Substitutions in a minibinder directed at a collagen alpha-2(VIII) chain-like protein

The target was the collagen alpha-2(VIII) chain-like protein of Ruditapes philippinarum, possibly a single domain of it.

Target sequence: MHFECFSSICTCHILIFEKTFTNEGTGYDTSTGLFTAPVGGLYQFVIHTCAYKGKHSYLGLVLEGNVIAADANYGDESYGCNNFGAIVRVKSGSKIWVKSTSSGSNRQLYQSGYRFNTFSGLLVNN

Starting binder sequence: MITMTVTPHDDDTITVTLRNDKGNEESARIPGKKPDQEETYSFKGKDSLRKLLSLQRRFRRRYQ

Computed backbone of the complex, before any changes:
């Protein structure tokens, strides 16, 4: 059945986006799921994810351990997709990642050969 | 050079403003908020993203 971890005892997992379409400055590491900002500045991050039919996803955008944006996507009778993100000033070398903020058998993302869950970042100005 | 600034509002919206060195300026007001963290602004939903990306694309096409 279902149970969410209590925050004090929950092990939250970093989502790894395994393939890159672009990776200017090579800041994203597909083996760890971490983006390391190669230069400091104002960044725009966007997360696009789809929940599996009848499932949920609870995701957080994390900057140096702090959740700066979060989303809850409640699945329905079809595969539901959602977007969330942040505009944030980041120092050079800072680490940014996406994590699942909950676990359980009713949490599942959907990905097919024609649809990808994506994480993107853009330096807007220094 | 394009500069982005963000102004949060009390109604869970933010205004994103783009400016260039020549004084051109465009803005869009989108659903979003400021969490309790410095220079951080969050947004969610397809409507917010569409408006944000439309603003950025439009500004670059017109004033780059």
């Amino acid at each position: 059945m279902h149970f969410e971890c209590f925050s004090s005892i929950c092990t939250c997992h970093i989502l790894i986006f395994e393939k890159t379409f672009t990776n200017e400055g090579t800041g994203y590491d597909t083996s760890t799921g971490l983006f390391t900002a190669p230069v400091g500045g104002l960044y725009q991050f966007v997360i696009h994810t789809c929940a599996y039919k009848g499932k949920h996803s609870y995701l957080g955008l994390v900057l140096e351990g702090n959740v700066i944006a979060a989303d809850a996507n409640y699945g329905d009778e079809s595969y539901g997709c959602n977007n969330f993100g942040a505009i944030v000033r980041v120092k050079s070398g800072s680490k940014i990642w996406v994590k699942s903020t909950s676990s359980g058998s009713n949490r599942q993302l959907y990905q097919s050969g024609y649809r990808f869950n994506t994480f993107s970042g853009l330096l807007v100005n220094n | 050079m394009i500069t982005m600034t963000v102004t949060p509002h009390d109604d869970d919206t933010i205004t994103v403003t783009l400016r260039n060195d020549k004084g051109n300026e465009e803005s869009a007001r989108i659903p979003g908020k400021k969490p309790d963290q410095e220079e951080t602004y969050s947004f969610k939903g397809k409507d917010s993203l569409r408006k944000l990306l439309s603003l950025q694309r439009r500004f670059r096409r017109r004033y780059q």

All structures were computed models, and all binding outcomes were predictions drawn from them rather than measurements.

The first round combined M4E and Q37S. The binder's Met4 had lain against the target's Leu42, Ile87 and Val124, with a backbone hydrogen bond to Asn125, while Gln37 had grazed Asn66 and Ile68. The variant was predicted to lose much of its affinity, and the starting design remained the parent sequence. No reliable complex emerged. A charge on a hydrophobic patch was a plausible cause, although the two substitutions were not separated.

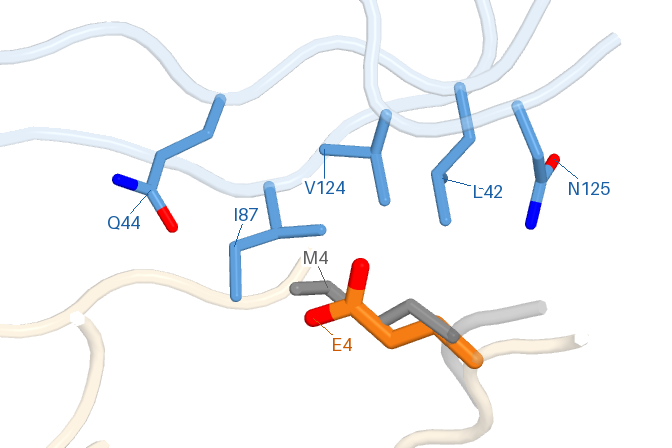
M4E near target Leu42, Ile87 and Val124, with the old side chain gray, the new one orange and target residues blue. Throughout, dashed lines are the polar contacts of just the one model drawn; the text follows the consensus of the predictions, so the two can differ.

The second round paired H9N with K44R. The binder's His9 had made no persistent target contact, and Lys44 had rested on the target's Phe84. The pair was predicted to bind better and became the parent sequence. Arg44 kept the Phe84 contact and added a salt bridge to the target's Asp71, while Asn9 stayed uninvolved and the binder's Phe43 lost contact with Val46. Arginine's longer reach may explain the gain, but neither substitution was tested alone.

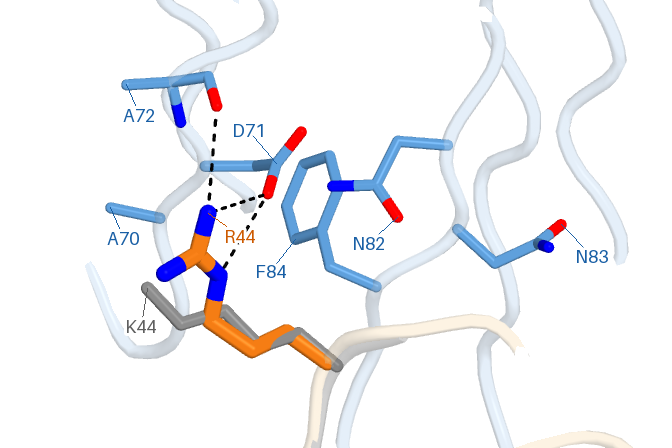
K44R beside target Asp71 and Phe84.

K46Q altered a binder helix residue that had brushed the target's Cys81, Asn82 and Asn83. Predicted engagement with the target held steady, and the substitution was not retained. Gln46 formed a hydrogen bond to Asn83, which perhaps did little more than replace bonds to water.

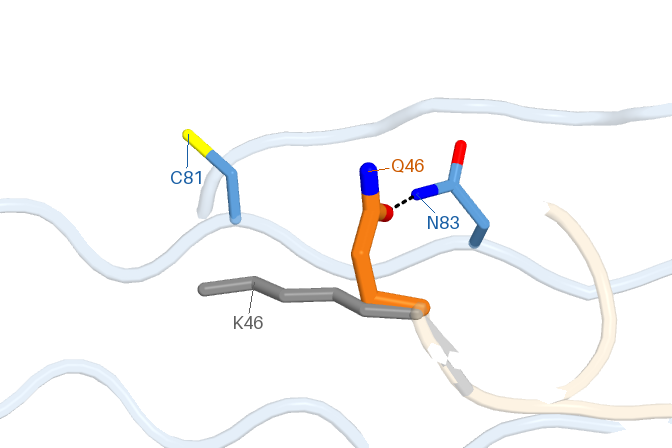
K46Q beside target Cys81 and Asn83.

T3H replaced a threonine in the binder's first strand that had only skimmed the target's Asn125. With this substitution, modelled affinity was preserved, and the parent sequence stood. His3 made the same marginal contact, as might be expected at the edge of an interface.

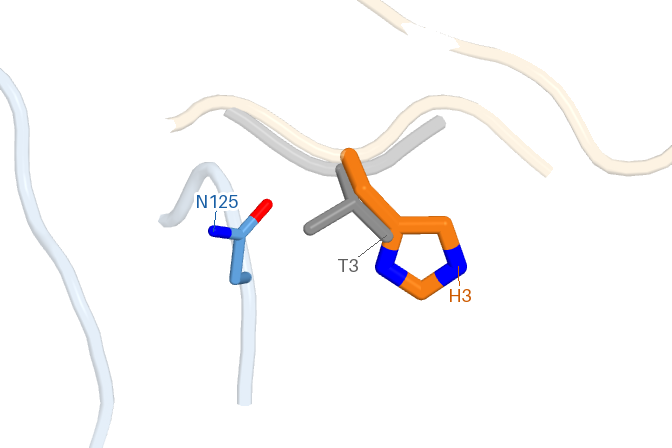
T3H beside target Asn125.

S42F changed a serine in the binder's fourth strand that had sat against the target's Ala69. It was predicted to make the binder bind worse and was dropped. Phe42 still met Ala69, and the binder's Phe43 regained the target's Val46, so the contacts did not explain the loss. The ring may have been too bulky for this position.

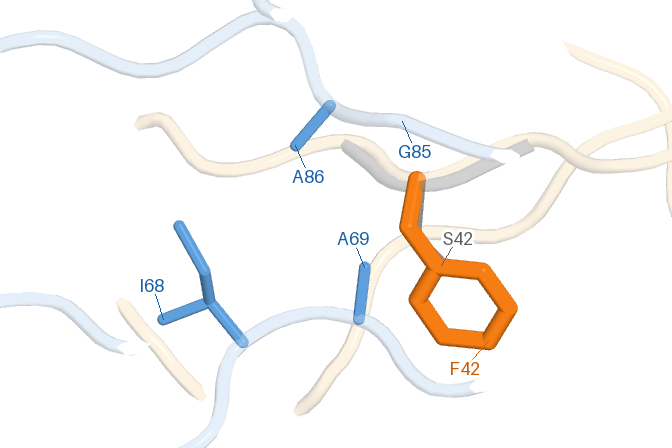
S42F near target Ile68, Ala69 and Ala86.

Q56N shortened a binder helix side chain that had been hydrogen bonded to the target's Gln44. The variant was expected to lose considerable affinity and was rejected. Asn56 had no lasting target contact, and the salt bridge from the binder's Arg44 to Asp71 also vanished. New contacts elsewhere, with the target's Ile87, Val46 and Asn82, did not compensate. Asparagine kept the amide but, being one methylene shorter, apparently could not reach its partner.

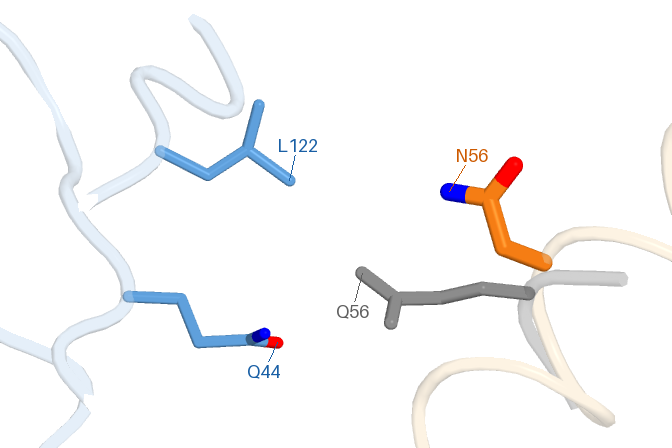
Q56N near target Gln44 and Leu122.

The seventh round joined Y41Q to L52K. The binder's Tyr41 had shared a backbone hydrogen bond with the target's Ile87, and Leu52 had nestled against Gln44 and Ile87. Relative to the parent sequence, the prediction was far worse, and both were discarded. The binder could not be placed with confidence. Burying lysine beside Ile87 would probably be costly, although the loss of the tyrosine ring could also have mattered.

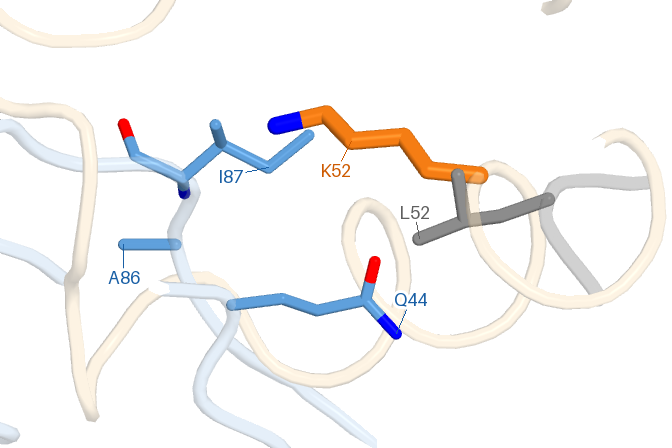
L52K, laid onto the earlier design's pose, near target Gln44, Ala86 and Ile87.

Y41M was next combined with L49H. Binder Tyr41 had paired with the backbone of the target's Ile87, while Leu49 had leaned on Val46 and Asn83. Predicted engagement faded sharply, and the parent sequence was kept. The modelled arrangement was too uncertain to assign contacts. A polar ring may have suited Val46 poorly, but this round and the previous one both removed Tyr41, so the cause remained ambiguous.

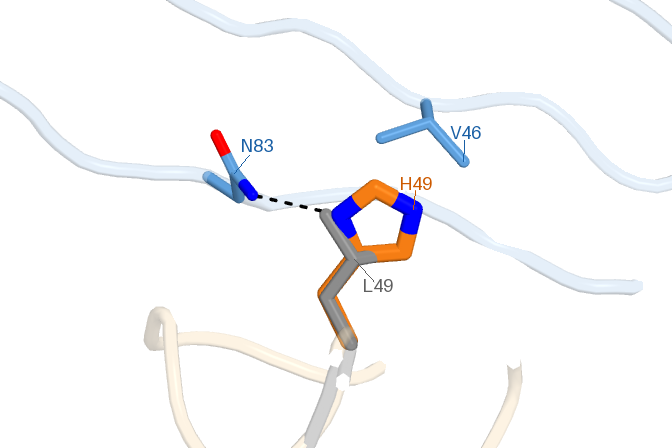
L49H near target Val46 and Asn83.

L52Q changed only the binder leucine that had contacted the target's Gln44 and Ile87. Computed affinity fell steeply, and the substitution was set aside. No dependable binding mode was found. Since glutamine is of similar size but polar, the result suggested that this position needed a hydrophobic side chain.

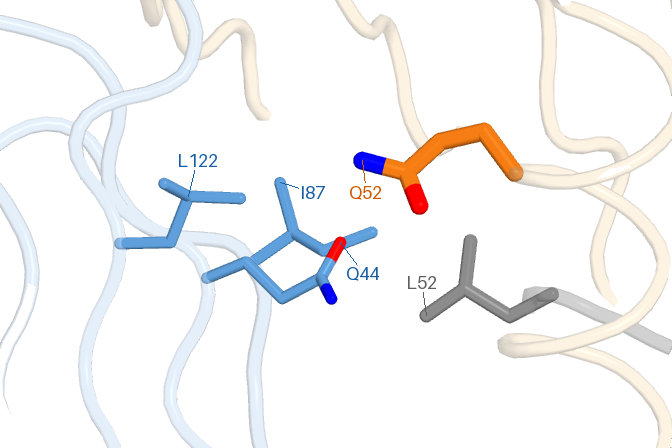
L52Q, laid onto the earlier design's pose, near target Gln44, Ile87 and Leu122.

The tenth round introduced F43T and R44V. The binder's Phe43 had covered the target's Phe84, Gly85 and Ala86 and bonded to the Gly85 backbone, while Arg44 had engaged Asp71 and Phe84. Together they were predicted to make binding far worse, and neither was kept. Thr43 retained the backbone bond and added another hydrogen bond to Gly85, but the ring's packing was gone. Val44 offered only glancing contacts and no salt bridge. Either loss could have been responsible, and backbone pairing appeared insufficient without these large side chains.

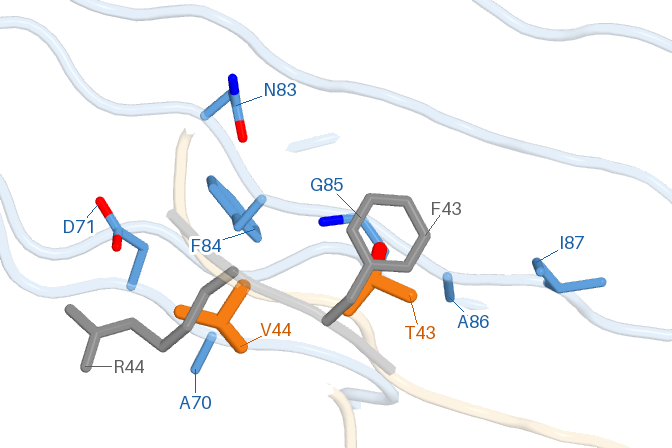
F43T and R44V near target Asp71, Phe84, Gly85 and Ala86.

T3Q and T40I were made together. The binder's Thr3 had lightly touched the target's Asn125, and Thr40 had fitted against Ile68 and Val88. The variant was predicted to lose much of its affinity and was not pursued. Gln3 sat more firmly on Asn125 and Ile40 kept both neighbours, leaving the decline unexplained by contacts. The earlier tolerance of histidine at position 3 cast suspicion on T40I without establishing it as the cause.

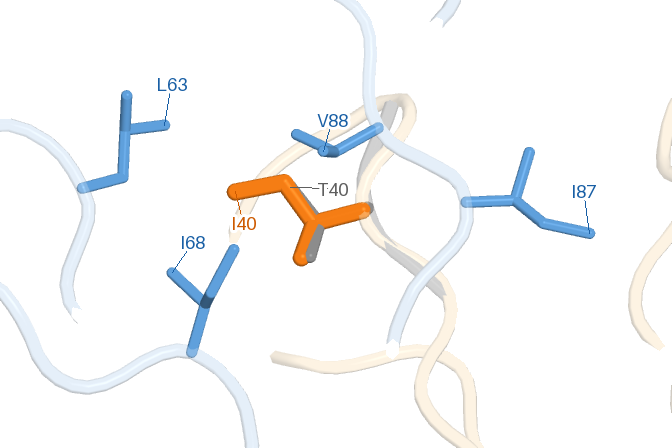
T40I near target Leu63, Ile68 and Val88.

F43H exchanged the binder ring that had lain over the target's Phe84, Gly85 and Ala86. The predicted outcome was far worse than for the parent sequence, which was retained. The complex could not be modelled reliably. Glycine and alanine leave room for a broad nonpolar ring, and the smaller, more polar histidine, like threonine before it, probably filled that space poorly.

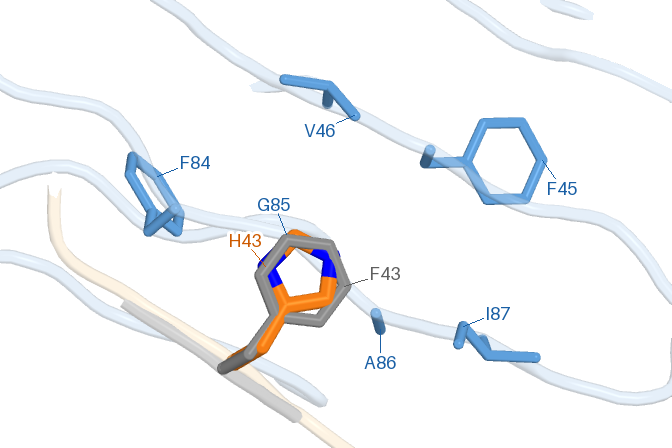
F43H near target Val46, Phe84, Gly85 and Ala86.

L52I substituted an isomer for the binder leucine adjoining the target's Gln44 and Ile87. Modelled engagement weakened greatly, and leucine was kept. Ile52 merely grazed Gln44 and no longer met Ile87. Hydrophobicity alone thus seemed inadequate, since branching nearer the backbone apparently put the bulk in the wrong place.

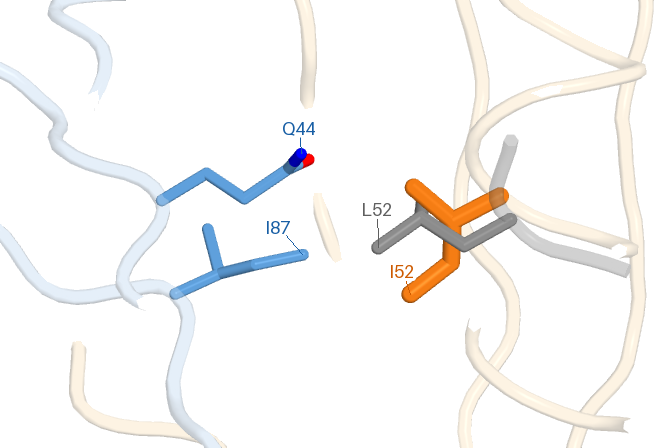
L52I beside target Gln44 and Ile87.

E39L replaced a binder loop residue that had held the target's Arg89 through a salt bridge, side-chain packing and a backbone hydrogen bond. With leucine here, predicted affinity dropped sharply, and the variant was abandoned. No trustworthy pose was obtained. Leucine could in principle have kept the backbone bond and some packing, which pointed to the negative charge as the important feature.

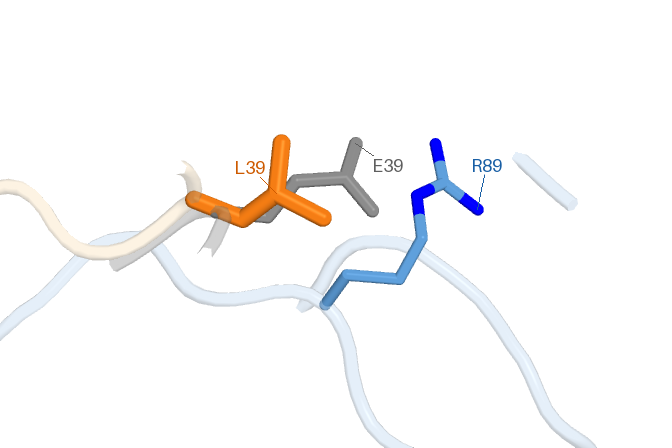
E39L beside target Arg89.

L53M altered a binder helix residue that had been in faint contact with the target's Gln44. It made no appreciable difference to predicted binding and was not adopted. Met53 had no consistent target contact, while the binder's Phe43 again reached Val46. Unlike its neighbour Leu52, this position seemed peripheral.

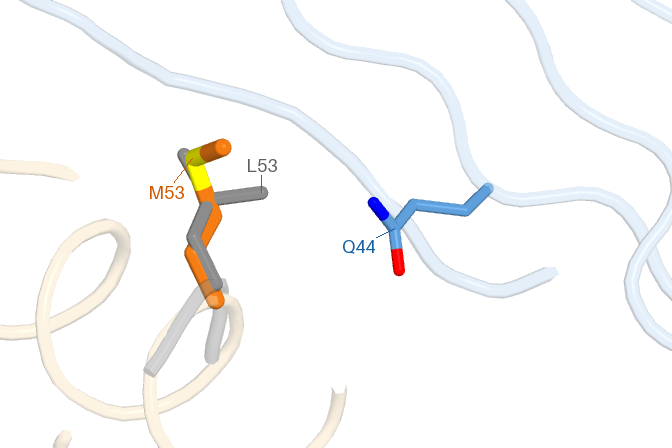
L53M near target Gln44.

P35Q changed a binder loop proline that had just reached the target's Ile68. The variant was predicted to gain affinity and became the parent sequence. Gln35 settled against Ile68, as did the binder's Gln37. The longer side chain, or a loop freed from proline's constraint, may have allowed this closer fit.

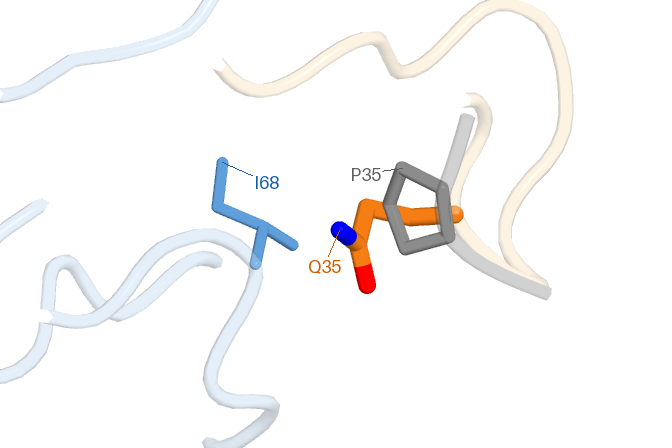
P35Q beside target Ile68.

L52A truncated the binder side chain that had bridged the target's Gln44 and Ile87. Compared with the new parent sequence, the prediction was far worse, and the substitution was rejected. The binder's placement became uncertain, presumably because a methyl group could not fill the space. Taken with the lysine, glutamine and isoleucine variants, this suggested that leucine's size, shape and nonpolar character all mattered.

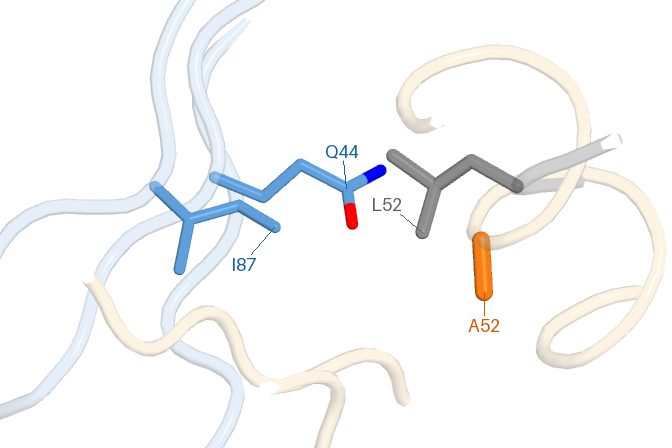
L52A, laid onto the earlier design's pose, near target Gln44 and Ile87.

The best design overall carried H9N, K44R and P35Q. It was predicted to bind better than the starting design, with a confidently modelled interface.

Final binder sequence: MITMTVTPNDDDTITVTLRNDKGNEESARIPGKKQDQEETYSFRGKDSLRKLLSLQRRFRRRYQ

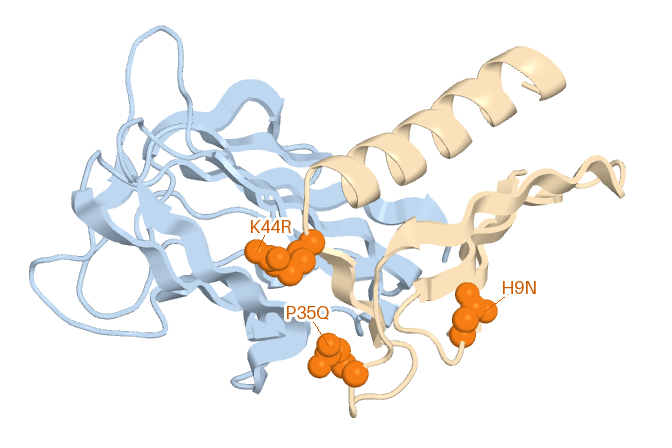
The final complex, with the target pale blue, the binder pale orange and side chains that differ from the start as orange spheres.

The predictions favored a binder whose residues 39 to 45 ran along the target's strand from Arg89 to Asn83, pairing with its backbone. On the binder, they favored a negative charge at position 39 for Arg89, a small side chain at 42 beside Ala69, and phenylalanine at 43 over Phe84, Gly85 and Ala86. In the helix, they favored leucine specifically at 52, against the target's Gln44 and Ile87, and an amide at 56 long enough to reach Gln44. Glutamine at 35 improved the modelled fit on Ile68. Arginine at 44, facing Asp71, also appeared useful, as did the binder's Met4, Thr40, Tyr41 and Leu49, although all were changed only in pairs.

The predictions argued against polar or charged groups at the hydrophobic contacts, added bulk at binder position 42, and shorter or differently branched side chains at 52 and 56. Binder positions 3, 46 and 53 each tolerated a substitution but offered no predicted gain.